Engineer: The target is a transposase IS200-like domain-containing protein from Chloroflexota.

Target sequence: MKRPSYNTGCYYHLYNRGRSRLSICHNHNDFMDIVARMKENGRKYLITIIAYVLLPNHYHILVRQDGLPRASLLPQRIFNVYSKTYNKKYAHSGTIFEGPAKGKLVHSQSYLLHLCRYIHANPVLHGISRTIDDWPYSNYHEWVQTRDGKLIDRAFVCEHFPTSAHYREFVFDFLCERKHPDGLDYLDEW

Starting minibinder sequence: MSENFDEDDSPFWKFVEKRTKKYRKLVKKLVKLEKKNDPKYEKEIEKILKQMKKFFKEFSDEF

Structure prediction before any mutation:
């Protein structure tokens, strides 16, 4: 099957990128438009955002589907409207993404936690920022309690990481090794 | 999309970089105190966290 089955209680990695290396966000207001839509649609469709990063030319969103609406609705509802706004704002025509949003079922806790740190490390992996702390458009800052944003599941974080320092170390260990577990090899292309 | 604009030279990236210099100093201080893992630094850590949260509110309160 080219798409996963979407079930309540399951976790999904939702991701996409601009076609032909297009930047999908050019400035602070573009990023924050997407953040606002994530808040609205996550609440509306009972899709809890666990970890996210928005980059100029792609995004990664790790979610838990808490209700009957499929987790794939989240990027669909966000980016259908966002793309129309983008095209009007920048005098662009056509699709801004290379295809439909991708979705992967996350089937184990260790893969889930690894995806969280991969998502938060992404600005450094792509050379967009010098440090994870320098990039504002992720919820890493809520995970380490240096920002009071709304896109967080505090209970999930506290269950897995007793302190912010433990999570900082967990992400730092990944930045040193830059290895993915078997079964997450697709991350090498993102 | 046009040719790659130089992200280091764009007004957006200069805005981001300028704002994060002060923040980076706060992060370094926080990490040093956290590594000591000693309750006597708890109030100093709380003060730094308050400063870091204030930084983000001045940057944007819409997260």
């Amino acid at each position: 099957m080219k798409r996963p089955s979407y079930n309540t209680g399951c976790y999904y990695h939702l991701y996409n990128r601009g076609r032909s290396r297009l930047s999908i966000c050019h400035n602070h207001n573009d990023f924050m438009d997407i953040v606002a839509r994530m808040k609205e649609n996550g609440r509306k469709y009972l899709i809890t955002i666990i970890a996210y990063v928005l980059l100029p030319n792609h995004y990664h969103i790790l979610v838990r589907q808490d209700g009957l609406p499929r987790a794939s609705l989240l990027p669909q509802r966000i980016f259908n409207v966002y793309s129309k706004t983008y095209n009007k704002k920048y005098a662009h025509s056509g699709t801004i993404f290379e295809g439909p949003a991708k979705g992967k079922l996350v089937h184990s806790q260790s893969y889930l936690l690894h995806l969280c740190r991969y998502i938060h490390a992404n600005p450094v992996l792509h050379g967009i920022s010098r440090t994870i702390d320098d990039w504002p458009y992720s919820n890493y800052h809520e995970w380490v309690q240096t920002r009071d944003g709304k896109l967080i599941d505090r209970a999930f974080v506290c269950e897995h990481f007793p302190t912010s320092a433990h999570y900082r170390e967990f992400v730092f260990d990944f930045l040193c090794e830059r290895k993915h577990p078997d079964g997450l090899d697709y991350l090498d292309e993102w | 999309m046009s040719e790659n604009f130089d992200e280091d030279d764009s007004p957006f990236w200069k805005f981001v970089e300028k704002r994060t210099k002060k923040y980076r100093k706060l992060v370094k201080k926080l990490v040093k105190l956290e590594k000591k893992n000693d309750p006597k630094y708890e109030k100093e850590i709380e003060k730094i966290l308050k400063q870091m949260k204030k930084f983000f509110k001045e940057f944007s309160d819409e997260f």

Analyst: Every structure here, and every gain, loss or tie, is a computational estimate rather than a measurement.

Engineer: What happens with binder mutations F5M and E17P?

Analyst: Predicted affinity is far lower. Binder F5, in a loop, only grazes target S23 and H26, and binder E17, in helix 1, grazes target R130. The variant has no reliable placement on the target. Proline lacks the backbone NH a helix needs, so it may disrupt helix 1, but the mutations aren't separated. The starting design remains the incumbent.

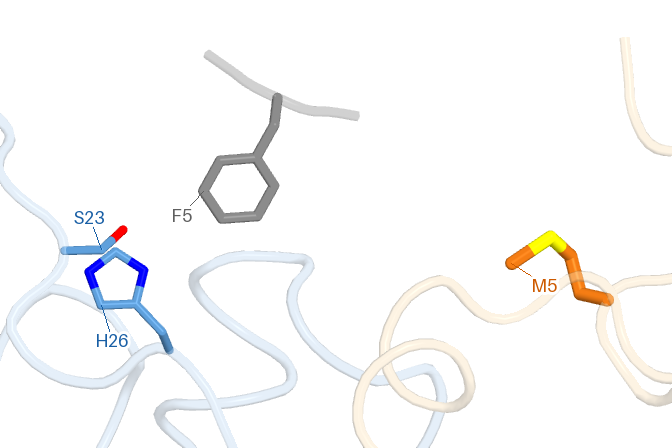
Binder F5M near target S23 and H26, overlaid on the earlier pose, with the old side chain gray, the new one orange and target residues blue. Only one of the repeated predictions is pictured each time, with dashes for its possible hydrogen bonds; the text counts only contacts that most of the models share.

Engineer: And E17Q with L49W?

Analyst: That variant is far inferior by the score and is dropped. Glutamine removes the charge near target R130, while tryptophan adds bulk in helix 2, where binder L49 lightly brushes target Q145 and T146. Such faint contacts don't explain the drop, and the new pose is too uncertain to help.

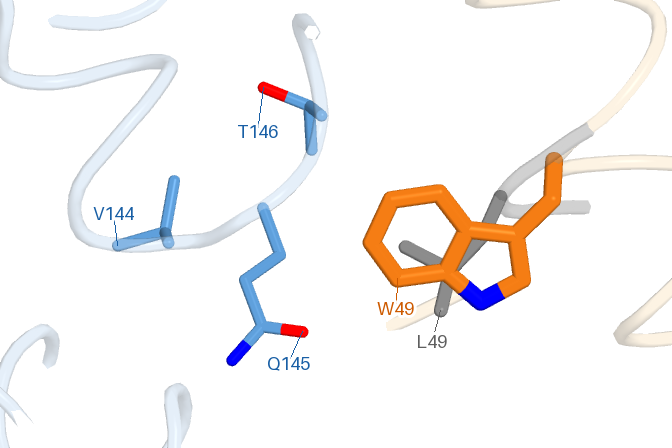
Binder L49W beside target V144, Q145 and T146.

Engineer: How about F56L and E62L?

Analyst: The predicted effect is strongly negative, so neither is kept. Binder F56, in helix 2, rests against target P136, H141 and R147, and binder E62, in the C-terminal loop, has a backbone hydrogen bond with target K39. No dependable pose emerges. Leucine may fill the pocket less well than a ring, though the charge lost at 62 could also matter.

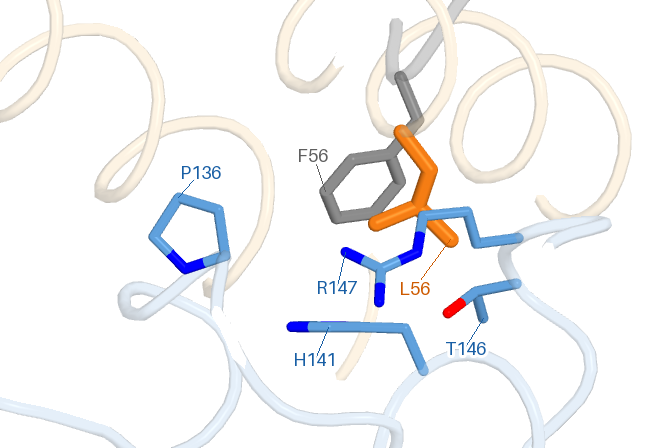
Binder F56L overlaid on the earlier pose, with target P136, H141, T146 and R147.

Engineer: What do T20R and F63E do?

Analyst: They give a much lower predicted affinity, and the incumbent stays. Binder T20, in helix 1, lies against target D134. The terminal binder F63 nestles among target M32, P136, Y137 and R147 and forms a backbone-to-backbone hydrogen bond with target K150. Glutamate plausibly suits that largely nonpolar pocket poorly, but the variant can't be placed with confidence, and the long arginine may contribute.

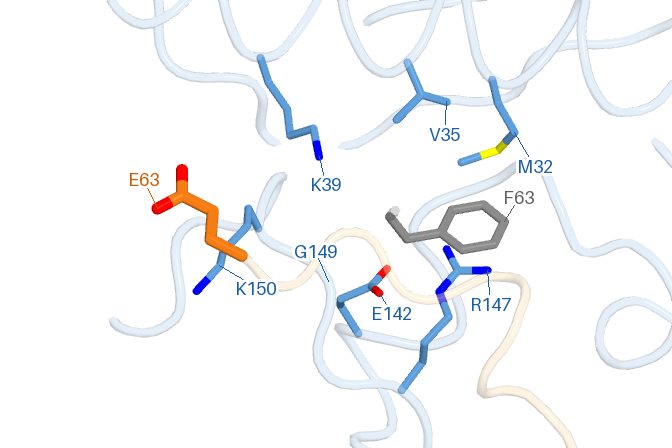
Binder F63E overlaid on the earlier pose, with target M32, V35, K39, E142, R147, G149 and K150.

Engineer: What about L49K with S60D?

Analyst: Predicted affinity is higher, and this becomes the incumbent. Where leucine made only glancing contact, binder K49 lies against target Q145 and hydrogen-bonds to target S164. In the C-terminal loop, serine barely reached target H28 and M32, whereas binder D60 touches both and hydrogen-bonds to the histidine.

Elsewhere, binder K53 gains a backbone hydrogen bond with target T146 and packing against target R147, while binder F59 loses target Y137. Both new side chains find polar partners, which may explain the gain, but neither can take sole credit.

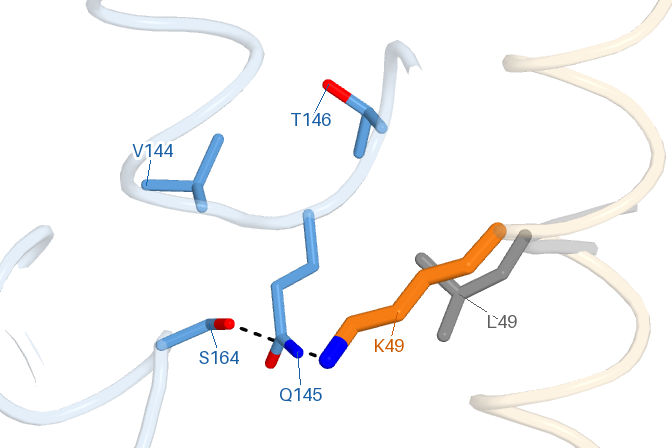
Binder L49K with target V144, Q145, T146 and S164.

Engineer: How does V31L with F63H compare?

Analyst: It is inferior by the score and isn't kept. In helix 1, binder L31 leans on target R168 just as valine did. Binder H63, however, gives up phenylalanine's pocket and backbone hydrogen bond, and merely skims target A36.

The pose shifts. Binder E58 gains a hydrogen bond to target H28 and binder F56 reaches target P136, but the new bonds of binder K53 and D60 disappear. The more polar ring at 63 is the likelier cause, though it isn't isolated.

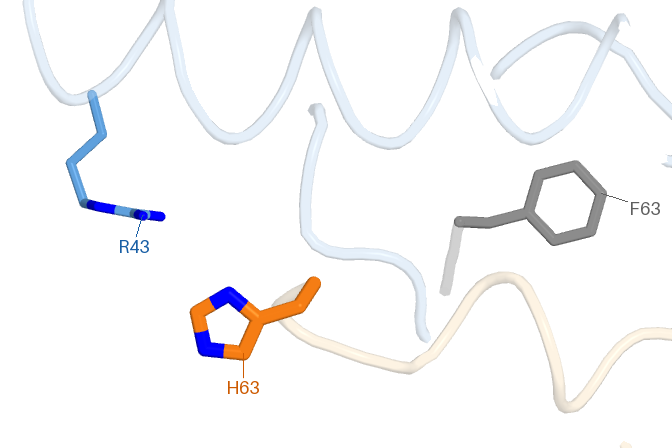
Binder F63H near target R43, with the old binder overlaid on the new pose.

Engineer: And F56W alone?

Analyst: The predicted effect is positive, making this the new incumbent. In the previous one, binder F56 contacts target H141 and R147. Tryptophan keeps both and also reaches target P136, which binder V16 now touches too. The broader ring probably fills the space between proline, histidine and arginine more completely. As a single mutation, it gets the credit.

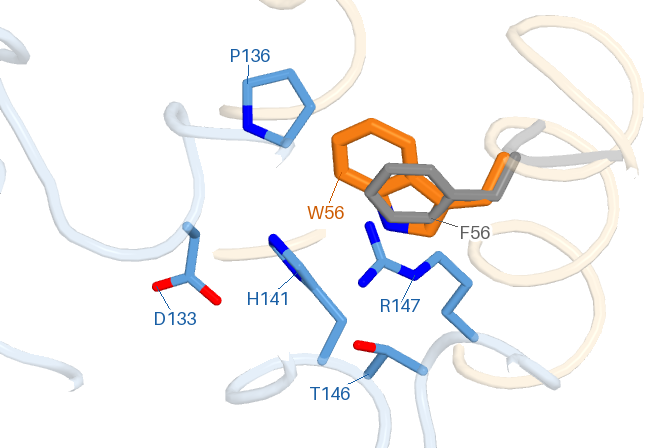
Binder F56W with target D133, P136, H141, T146 and R147.

Engineer: What comes of M52L with D60S?

Analyst: Predicted affinity is about the same, so the incumbent holds. In helix 2, binder L52 sits against target T146 as methionine did. Serine at 60 loses the hydrogen bond to target H28 and hardly contacts it or M32.

Binder Y23 switches its hydrogen bond from target T146 to the backbone of target D133, binder E17 loses a salt bridge with target R130, and binder T20 loses packing on target D134. The tie suggests that the aspartate's bond is dispensable, at least alongside M52L.

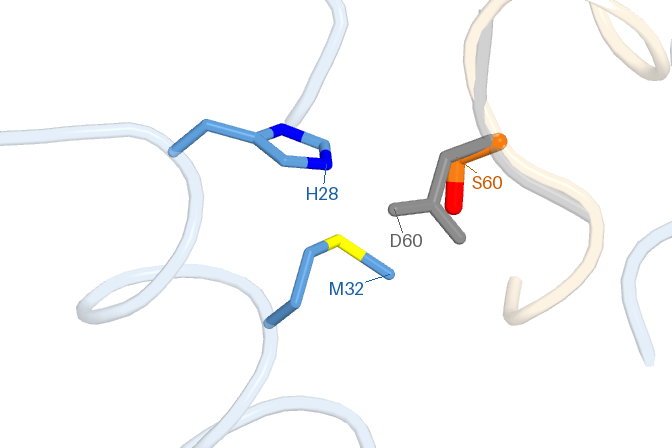
Binder D60S with target H28 and M32.

Engineer: What does D38S do?

Analyst: The predicted effect is neutral, and it isn't adopted. Binder position 38 lies in the loop between the helices, and neither side chain has a lasting contact with the target.

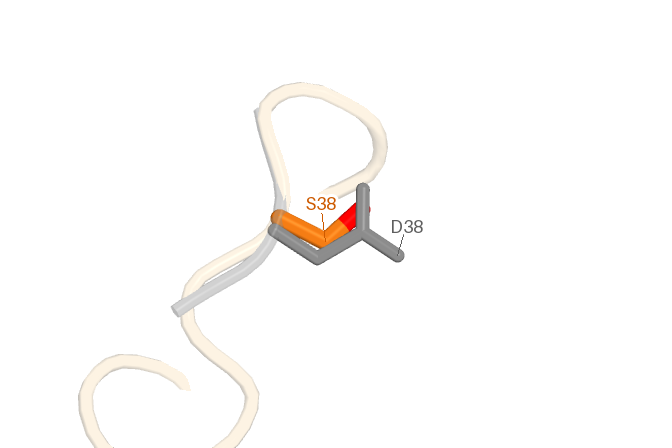
Binder D38S, with no target residue close enough to draw.

Engineer: And V27L together with K49N?

Analyst: Predicted affinity is lower, so both are discarded. In helix 1, binder L27 keeps valine's contact with target D133. Binder N49 loses the hydrogen bond to target S164 and only brushes target Q145 and T146. Packing also lapses between binder R24 and target D134, and between binder E34 and target A165. Asparagine may be too short to replace lysine, though the larger leucine could be nudging helix 1.

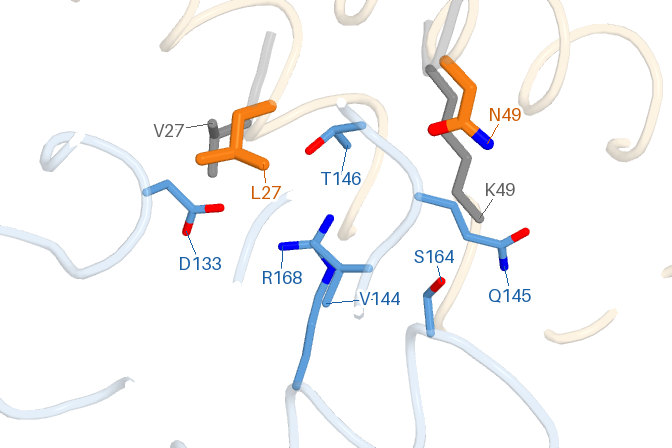
Binder K49N and V27L with target D133, V144, Q145, T146, S164 and R168.

Engineer: How do N4E and F12T fare?

Analyst: They come out about level by the score and aren't carried forward. Binder N4, in the N-terminal loop, grazes target R21, and glutamate makes no steady contact. Binder F12, in helix 1, spreads across target N27, H28, F31, W135 and Y137. Threonine leaves the aromatic residues F31, W135 and Y137 but keeps N27 and H28, hydrogen-bonding to the latter's backbone. That bond may offset the lost packing.

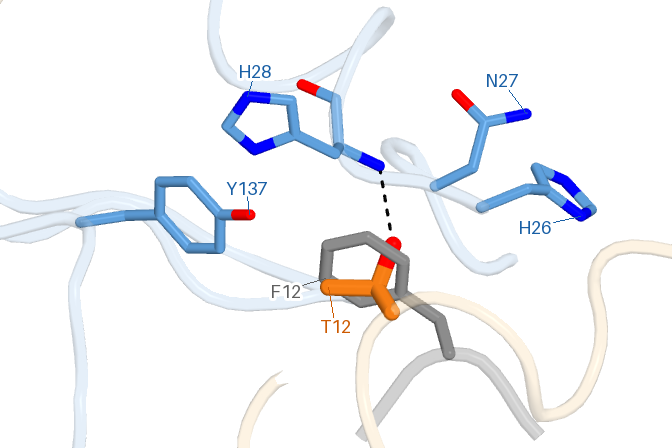
Binder F12T with target H26, N27, H28 and Y137, the old binder overlaid on the new pose.

Engineer: What about K53R?

Analyst: Predicted affinity is essentially unchanged, and lysine stays. From helix 2, either residue lies along target T146, R147 and D148, with a backbone hydrogen bond to T146 and a salt bridge to D148. Arginine adds a hydrogen bond to the backbone of target Q145 without evident benefit. Either long, positive side chain seems to serve.

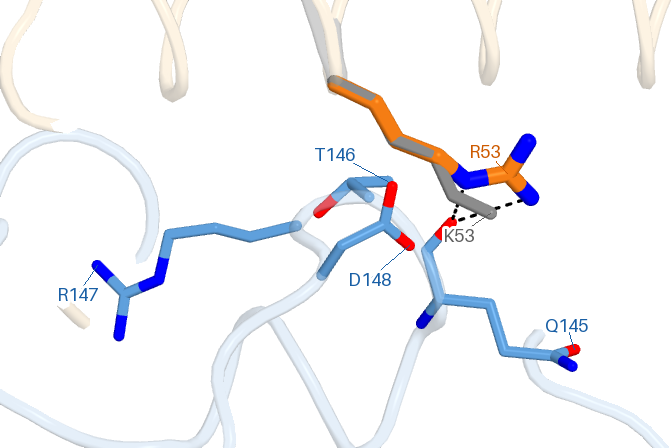
Binder K53R with target Q145, T146, R147 and D148.

Engineer: And K35R?

Analyst: Its predicted effect is neutral, leaving the incumbent in place. Binder K35, in helix 1, has no stable partner on the target, while arginine forms a salt bridge with target E169. An ion pair at an interface's edge competes with water, which may be why it adds so little.

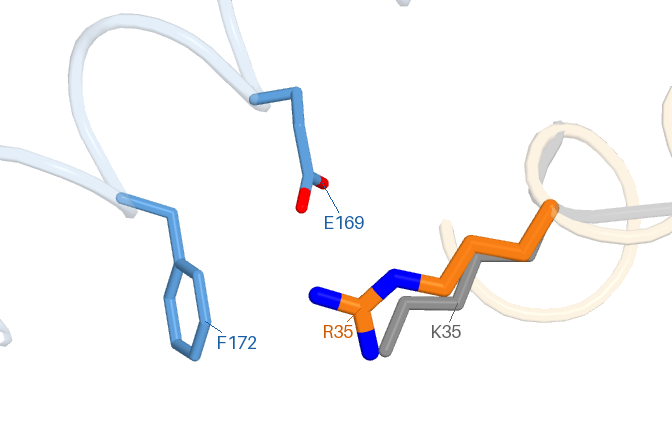
Binder K35R with target E169 and F172.

Engineer: What happens with D60L?

Analyst: The variant is inferior by the score and is set aside. Leucine retains contact with target M32 but loses both the packing and the hydrogen bond with target H28. Binder E62 also loses its salt bridge with target K39. Since serine was tolerated without that hydrogen bond, leucine's bulk may be unsettling the loop.

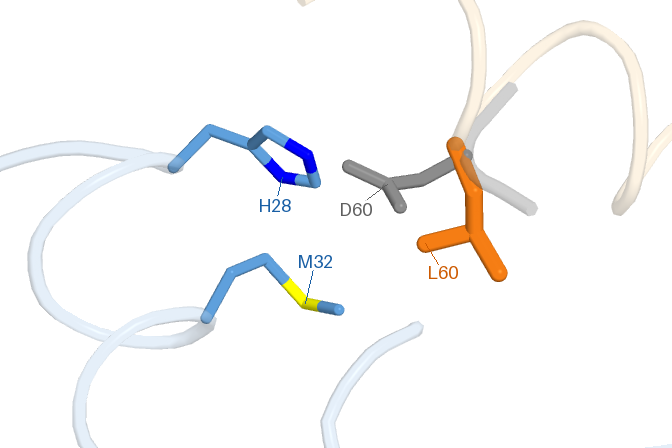
Binder D60L with target H28 and M32.

Engineer: How about S2K with F12Y?

Analyst: Predicted affinity hardly moves, so neither is retained. Binder position 2, in the N-terminal loop, makes no steady contact either way. Tyrosine at 12 keeps target F31 and W135 but loses N27, H28 and Y137, while binder W13 picks up target S129. Taken with the threonine variant, this suggests that position 12 can use different parts of its patch.

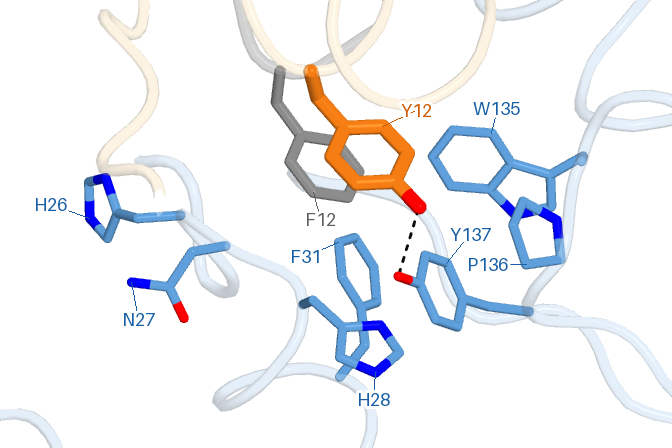
Binder F12Y with target H26, N27, H28, F31, W135, P136 and Y137.

Engineer: And D60H?

Analyst: The predicted effect is negative, and aspartate stays. Histidine scarcely touches target H28, losing the hydrogen bond and the contact with target M32. The salt bridge from binder E62 to target K39 goes again, as does binder R24's packing on target D134. Polarity alone seems insufficient at 60, where both larger replacements do worse.

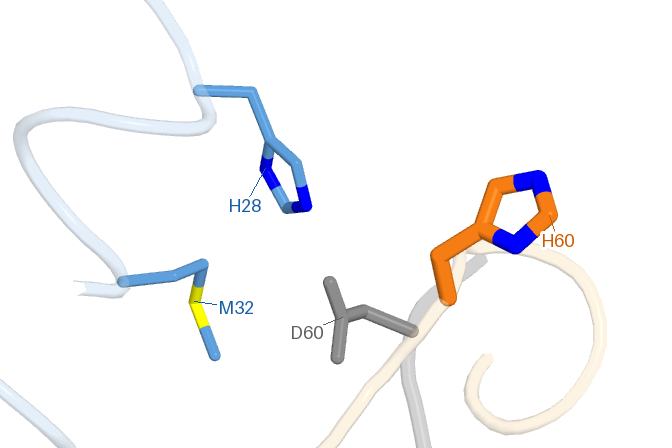
Binder D60H with target H28 and M32.

Engineer: Which design is best overall?

Analyst: The incumbent carrying L49K, F56W and S60D. It is far superior to the start by the score, and its modelled interface is confident.

Final sequence: MSENFDEDDSPFWKFVEKRTKKYRKLVKKLVKLEKKNDPKYEKEIEKIKKQMKKFWKEFDDEF

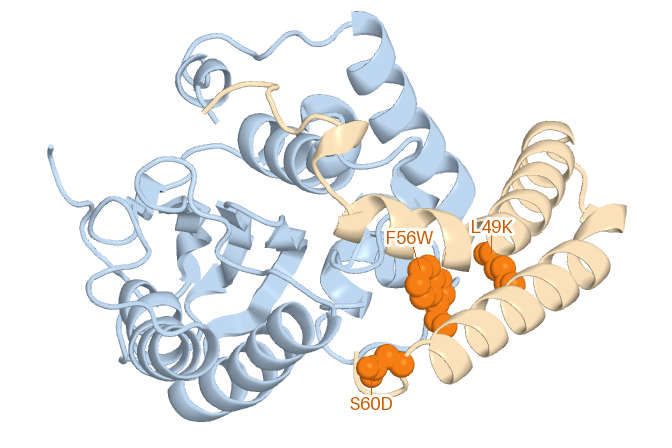
The final complex, with the target pale blue, the binder pale orange and the side chains that differ from the start as orange spheres.

Engineer: So what does this target want from a binder?

Analyst: The predictions favor a broad aromatic at binder position 56, best as tryptophan, against target P136, H141 and R147, and phenylalanine at 63 among target M32, P136, Y137 and R147. Around these, they favor lysine at binder 49 reaching target S164, lysine or arginine at 53 pairing with target D148, and a small polar residue at 60 beside target H28.

Helix 1 supplies packing from binder F12, which tolerates some change, and salt bridges from binder E17, R24 and E34 to target R130, D134 and R168, respectively. Extra polar bonds from arginine at binder 35 or 53 bring no predicted gain.

The clearest things to avoid are leucine and histidine at binder 60. Paired mutations also argue, less firmly, against polar residues at 63, leucine at 56, tryptophan or asparagine at 49, and replacing E17, particularly with proline.